Designing a minibinder against U-box domain-containing protein 35-like

Target, U-box domain-containing protein 35-like (from 50 kb inversion clade): MDRIQERDESNRSRHSSSSVVALAIKGNKKSKYVVQWALNKFVPEGMIVFKLIHVHAGIVGVPTPMGNLLPISQVRDDVAAAYRQEVEWQTNQMLLPFKKMCEQRKVHVDVVVIESDDVASAVAEEITKDGITKLVVGASSGGLFKSRTPGTPSTLSVNAFNLKCQFYIG
Starting binder: MLSKETKEKLKEYFKKYKIKSLEDLAELLKEFGIEPNEENLKEIKEILKEQFKNAKSSEDAVDSDALYFWYFLKQILRNKKKKKEQ

This is the structural model for those sequences.
Amino acid sequence: MDRIQERDESNRSRHSSSSVVALAIKGNKKSKYVVQWALNKFVPEGMIVFKLIHVHAGIVGVPTPMGNLLPISQVRDDVAAAYRQEVEWQTNQMLLPFKKMCEQRKVHVDVVVIESDDVASAVAEEITKDGITKLVVGASSGGLFKSRTPGTPSTLSVNAFNLKCQFYIG
Amino acid sequence: MLSKETKEKLKEYFKKYKIKSLEDLAELLKEFGIEPNEENLKEIKEILKEQFKNAKSSEDAVDSDALYFWYFLKQILRNKKKKKEQ
């Protein structure tokens, strides 16, 4: 019998019974506190799924062992590919503790890594794509969204991207 | 630990020959009698790094094969570290 009671909600994904909260993770020293804050805030709601969004700048150069950068357009394709793999690995290693924090609290977590020089736009596009209505950022990220909002959550800086999203500063 | 003689031989080898695959690395290690442990691979990586220090200018062009091998060694060492964590 395969007639499971799927929710009869239009435009919902296969995990639509869970609340999805996006976390914009910069990867700095304070990112751990952003994740901790979000867990403390949202775990009591139950049925919570996190999406960790990390945006990094485009790769424009490949380091040599001496530390100088070679423009990526001047680097042989296999070398550039090897370096891109190194960056991917380093990024995953940086994000791994945050995944473990979520898993320890029994919160399912999806991780999205985006290459973009426009962090705010990349985050806005990602949350719009999945219909995410809750976004947590660190206090230092306020300038990225031009957040001058009194208190939290704020909709002002999110409205600059025409988003209907609750904005939390963790 | 690699002997001083082996290190000098490796430095001359890297000036003349390109290592483009794991198979090439294995043949090099076998020819020089080098055990493929983490310590020895780290020493080989340091020797390779010295080839970049001896470039006289940026116009001496970074050797693409050497730079590829540098990132290749980083990957191999990363994988050996992963196995130790089992």
Every structure here is a computed model, and whether a replacement helps, hurts or changes nothing was likewise judged by computation, not by experiment.

1. Problem: The template is always the best design so far, which at first is the starting binder. Take the replacements F52->Y/L67->I. Binder F52, on helix 3, rests against the target's loop residues P65 and M66; binder L67, on helix 4, rests against V79 on a target helix. Do a hydroxyl at 52 and a reshaped side chain at 67 suit these greasy spots? Solution: Together they are computed to be strongly unfavorable, so the template stays. The model finds no trustworthy placement for either new side chain. Tyrosine's polar hydroxyl may sit poorly beside P65 and M66, but the pair cannot say which replacement does the harm.

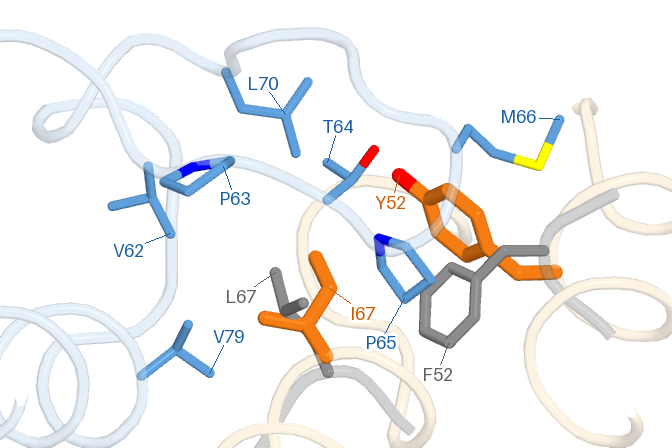
Replacements F52->Y/L67->I, old side chains gray and new ones orange, with target residues V62, P63, T64, P65, M66, L70 and V79 in blue. Here and below, any dashes link polar atoms that lie close in one sampled model; only those that persist from model to model count as bonds in the text.

2. Problem: Consider W70->H. Binder W70, on helix 4, lies against the target's P65. Histidine is also aromatic, but smaller and more polar. Is an aromatic ring enough? Solution: This replacement is computed to be strongly unfavorable, and the template is kept. H70 still touches P65, while binder K74 loses its salt bridge with the target's E86. Probably the smaller, more polar ring covers the proline less well.

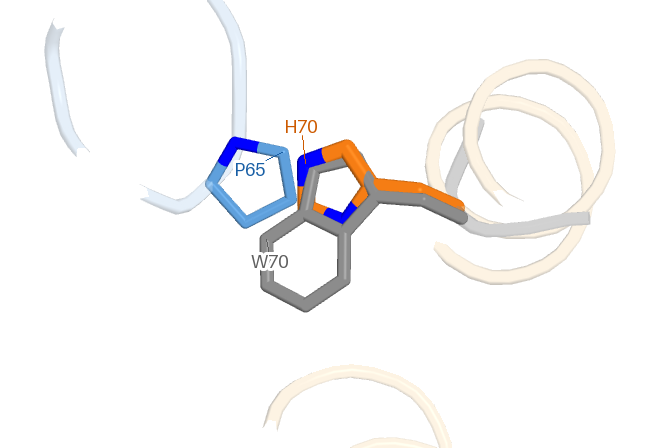
Replacement W70->H beside target residue P65.

3. Problem: Now S64->N/R78->N, at two positions on helix 4. Binder S64 touches the target's R76; binder R78 forms a salt bridge with E86 and lies along W89. What happens when a small side chain grows and a charged one becomes neutral? Solution: The pair is computed to be favorable and becomes the new template. The side chain of N64 now hydrogen-bonds to the backbone of R76 and also touches V79. N78 trades the salt bridge for a hydrogen bond to E86 and stays against W89. Asparagine's polar amide plausibly suits both places, though the two contributions are not separated.

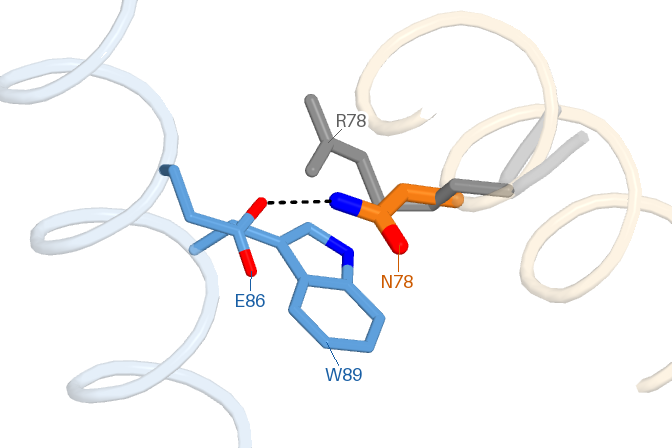
Replacement R78->N, from the pair S64->N/R78->N, with target residues E86 and W89.

4. Problem: On this template, try L67->I/Y71->T. Binder L67 touches V79. Binder Y71, also on helix 4, spans the target's V62, A82, Y83 and E86, and its side chain hydrogen-bonds to the backbone of P63. Can a small hydroxyl side chain stand in for a large aromatic one? Solution: The model's answer is a strongly unfavorable one, and the template does not change. I67 reaches T64 as well as V79, but T71 keeps only A82, and K74 loses E86 altogether. Threonine is probably too small to cover what tyrosine covered, although L67->I may share the blame.

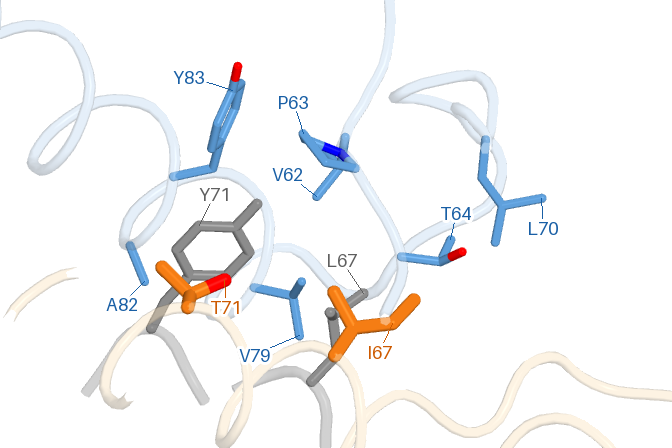
Replacements L67->I/Y71->T with target residues V62, P63, T64, L70, V79, A82 and Y83.

5. Problem: W70->H returns, this time with N64 and N78 in place. Binder W70 still lies against P65 of the target. Does the new setting change the verdict? Solution: It does not: histidine is again computed to be strongly unfavorable, and the template stands. H70 keeps P65, but binder K20 no longer pairs with the target's D78. Since contact with P65 survives both times, the loss may lie in tryptophan's larger greasy surface rather than in the contact itself.

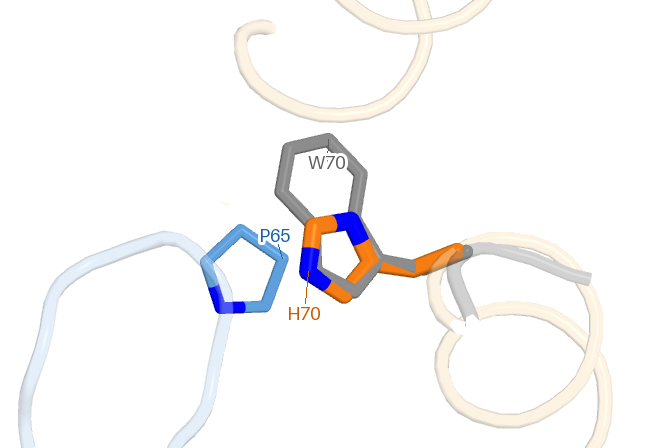
Replacement W70->H on the newer template, with target residue P65.

6. Problem: Next comes K49->M/Y71->F. Binder K49, on helix 3, touches P65; binder Y71 makes the broad contact and the hydrogen bond to P63 described above. Phenylalanine keeps the ring but drops the hydroxyl, and methionine drops a charge. Is greasiness enough? Solution: The combination is computed to be strongly unfavorable, leaving the template alone. Neither new side chain gets a reliable placement. Without its hydroxyl, F71 cannot make the side-chain hydrogen bond to P63, which may matter, but K49->M is not ruled out as the cause.

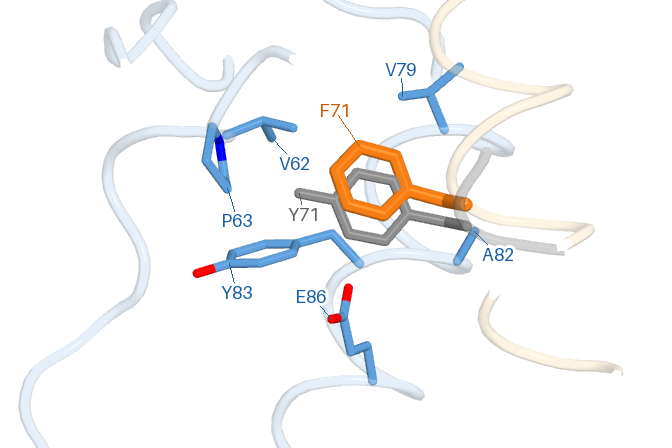
Replacement Y71->F, from the pair K49->M/Y71->F, with target residues V62, P63, V79, A82, Y83 and E86.

7. Problem: Position 52 comes back with F52->I. Binder F52 on helix 3 rests against P65 and M66. Does this patch need an aromatic ring, or will a smaller greasy side chain do? Solution: Isoleucine is computed to be favorable, and it joins the template. I52 touches the same two target residues, while Y71 gives up A82. A compact, wholly nonpolar side chain seems to fit this greasy loop, though the contacts alone do not show why it beats phenylalanine.

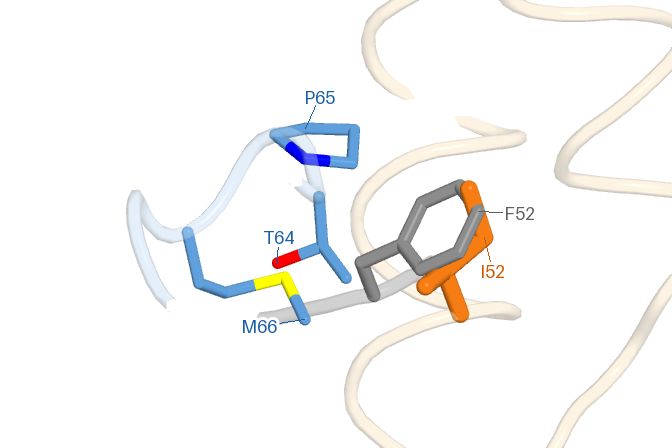
Replacement F52->I with target residues T64, P65 and M66.

8. Problem: Look at K18->E. Binder K18, in a loop, sits near the target's R76, positive beside positive. Would a negative side chain turn that repulsion into attraction? Solution: On paper it should, yet the replacement is computed to be strongly unfavorable, and the template remains. E18 finds no lasting contact with the target, and the salt bridges from K20 to D78 and from K74 to E86 both disappear. Perhaps the new negative charge disturbs the charge balance around its neighbor K20.

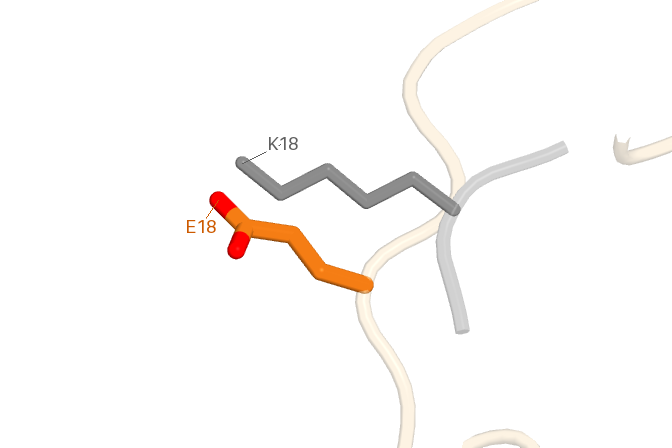
Replacement K18->E, with no target residue close enough to be drawn.

9. Problem: Y68->L/W70->H changes two aromatic residues on helix 4. Binder Y68 touches the target's D78, V79 and A82; binder W70 touches P65. How much aromatic surface can go? Solution: The pair is computed to be unfavorable, though less severely than many, and is not carried forward. L68 keeps D78 and V79 but not A82, and H70 keeps P65. K20 loses D78, and I52 loses M66. The smaller surface may be the reason, but the pair leaves open which position matters.

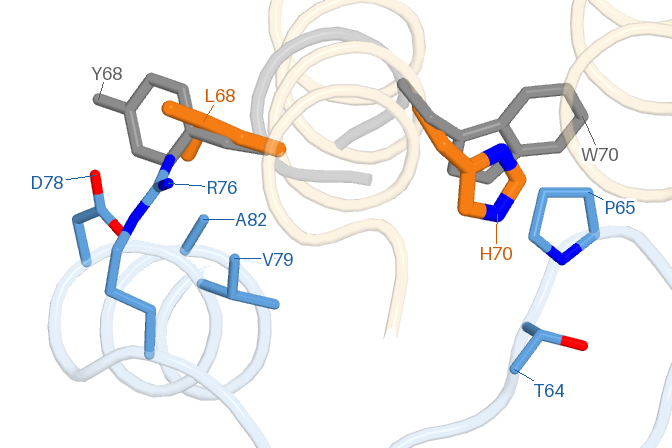
Replacements Y68->L/W70->H with target residues T64, P65, R76, D78, V79 and A82.

10. Problem: L67->I has so far appeared only in company; here it stands alone. Binder L67 touches V79. Leucine and isoleucine have the same size and greasiness and differ only in branching. Can that matter? Solution: By this computation it matters a great deal: the replacement is strongly unfavorable, and the template holds. I67 even adds T64 to V79, but the salt bridges of K20 with D78 and K74 with E86 are gone. Side-chain shape is the likeliest reason, since little else differs.

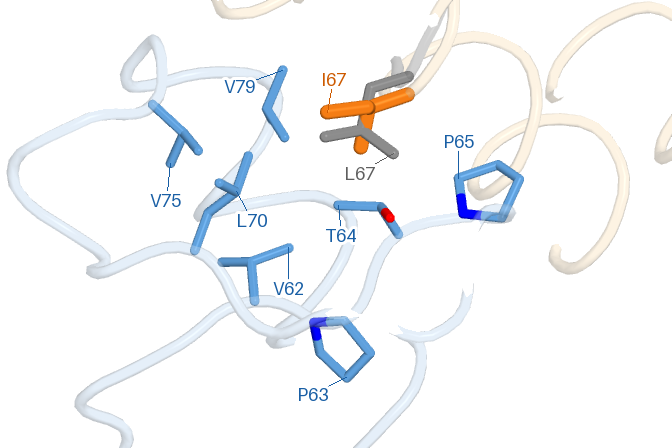
Replacement L67->I with target residues V62, P63, T64, P65, L70, V75 and V79.

11. Problem: L28->V/K83->R alters binder residues on helix 2 and helix 4, neither of which has a steady contact with the target. Are such conservative changes harmless? Solution: They are not, as modelled: the pair is computed to be strongly unfavorable, and the template is unchanged. Both new residues remain without target contacts; K49 gains M66, and K20 loses D78. These contacts do not explain so large a drop. An effect on the binder's own fold is possible but not shown.

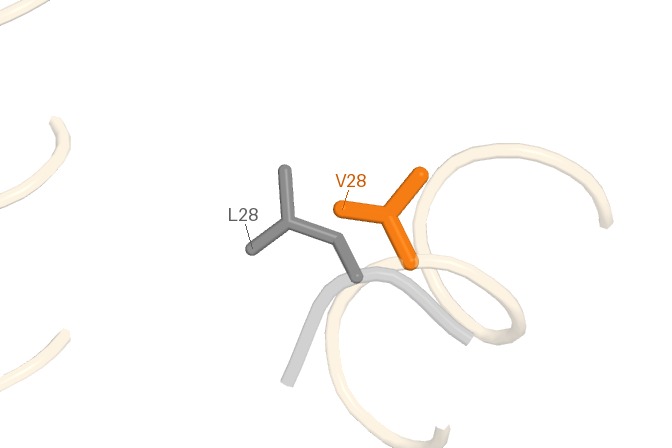
Replacement L28->V, from the pair L28->V/K83->R, with no target residue close enough to be drawn.

12. Problem: I52->Y/D63->L puts a tyrosine on helix 3 and a greasy side chain in the loop before helix 4. Binder I52 touches P65 and M66; binder D63 has no steady target contact. Does more surface mean a better fit? Solution: The two together are computed to be strongly unfavorable, so the template persists. Y52 keeps M66 but loses P65, L63 only grazes M66 and L70, and K53 lets go of M66. Tyrosine's larger, more polar side chain may suit this patch poorly, but D63->L could contribute.

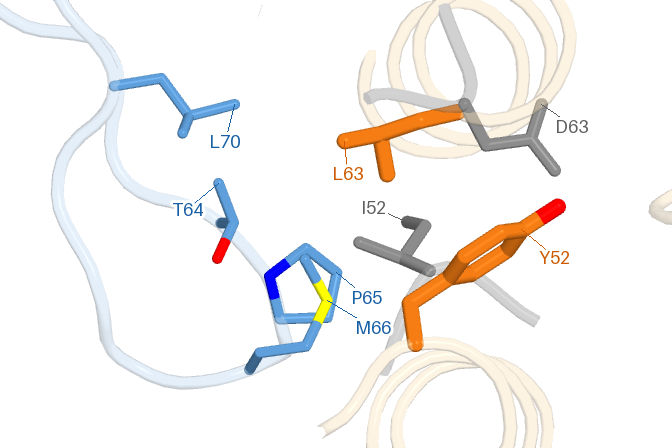
Replacements I52->Y/D63->L with target residues T64, P65, M66 and L70.

13. Problem: Y68->L is now tested by itself. Binder Y68 touches D78, V79 and A82. Is its aromatic ring needed? Solution: Leucine is computed to be about neutral, neither favorable nor unfavorable, and the template keeps its tyrosine. L68 holds D78 and V79 and gives up A82, while L67 gains T64. K20 loses D78 here too, so that loss alone need not be costly. Presumably leucine is greasy enough to cover most of the same patch.

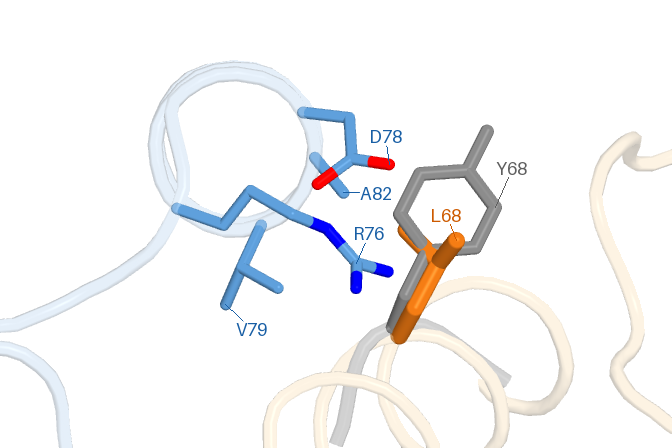
Replacement Y68->L with target residues R76, D78, V79 and A82.

14. Problem: K49->E reverses a charge on helix 3, where binder K49 touches P65. The proline carries no charge, so does the sign matter? Solution: Glutamate is computed to be unfavorable, and the template is retained. E49 still touches P65, but I52 loses M66 and K74 loses E86. The direct contact does not explain the result; the reversed charge may act on the surroundings instead.

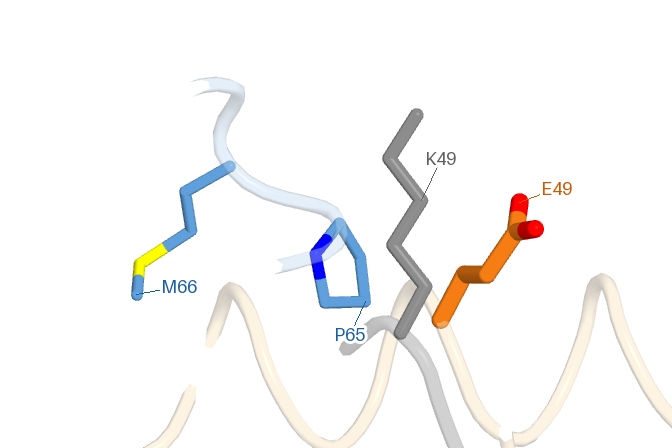
Replacement K49->E with target residues P65 and M66.

15. Problem: D65->R is another reversal. Binder D65, on helix 4, forms a salt bridge with the target's R76. What follows when arginine faces arginine? Solution: The replacement is computed to be strongly unfavorable, and the template stays put. The model gives R65 no dependable position. The simplest reason is charge: an attraction has probably become a repulsion.

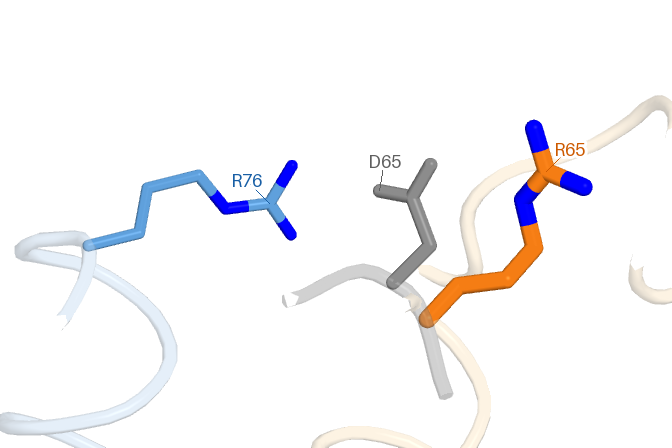
Replacement D65->R with target residue R76.

16. Problem: Last, K20->A. Binder K20, in a loop, forms a salt bridge with the target's D78 but also sits near the like-charged R76. Does removing the charge bring relief or loss? Solution: Loss: alanine is computed to be strongly unfavorable, and the template survives. No confident placement emerges for A20. Alanine cannot form a salt bridge, so the missing partner for D78 is a plausible cause.

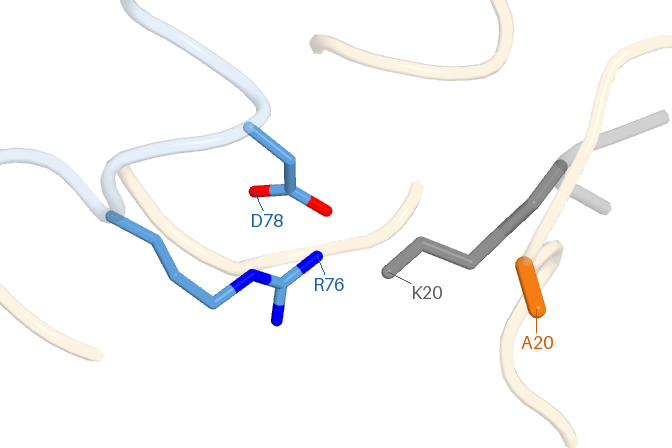
Replacement K20->A, laid onto the earlier design's pose, with target residues R76 and D78.

The best design is therefore the template from step 7, which carries S64->N, R78->N and F52->I and is computed to be far more favorable than the start.
Final binder: MLSKETKEKLKEYFKKYKIKSLEDLAELLKEFGIEPNEENLKEIKEILKEQIKNAKSSEDAVDNDALYFWYFLKQILNNKKKKKEQ

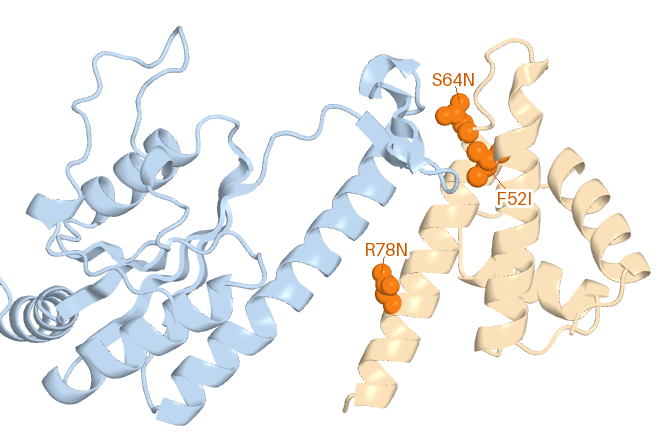
The whole final complex, target pale blue and binder pale orange, with the side chains that differ from the start as orange spheres.

What does this target want from a binder? The predictions favor a helix 4 that carries most of the interface. At 67 they favor leucine against V79, and even isoleucine is costly. At 70 they favor tryptophan against P65, with histidine a poor substitute in every setting tried. At 71 a large aromatic side chain with a hydroxyl looks best, though threonine and phenylalanine were tested only alongside other replacements. Position 68 is more forgiving: tyrosine and leucine do about equally well. At 52, on helix 3, a purely greasy side chain is favored, isoleucine over phenylalanine; tyrosine appears only in unfavorable pairs.

Charge needs care. The predictions favor an acid at 65 to meet R76, and lysine at 18, 20 and 49, even though 18 and 20 lie near that same arginine; glutamate at 18 or 49 and alanine at 20 are disfavored. Asparagine at 64 and 78 is favored as a pair, hydrogen-bonding to the backbone of R76 and to E86. Finally, a residue that does not touch the target is not automatically free to change, as the pair at 28 and 83 warns.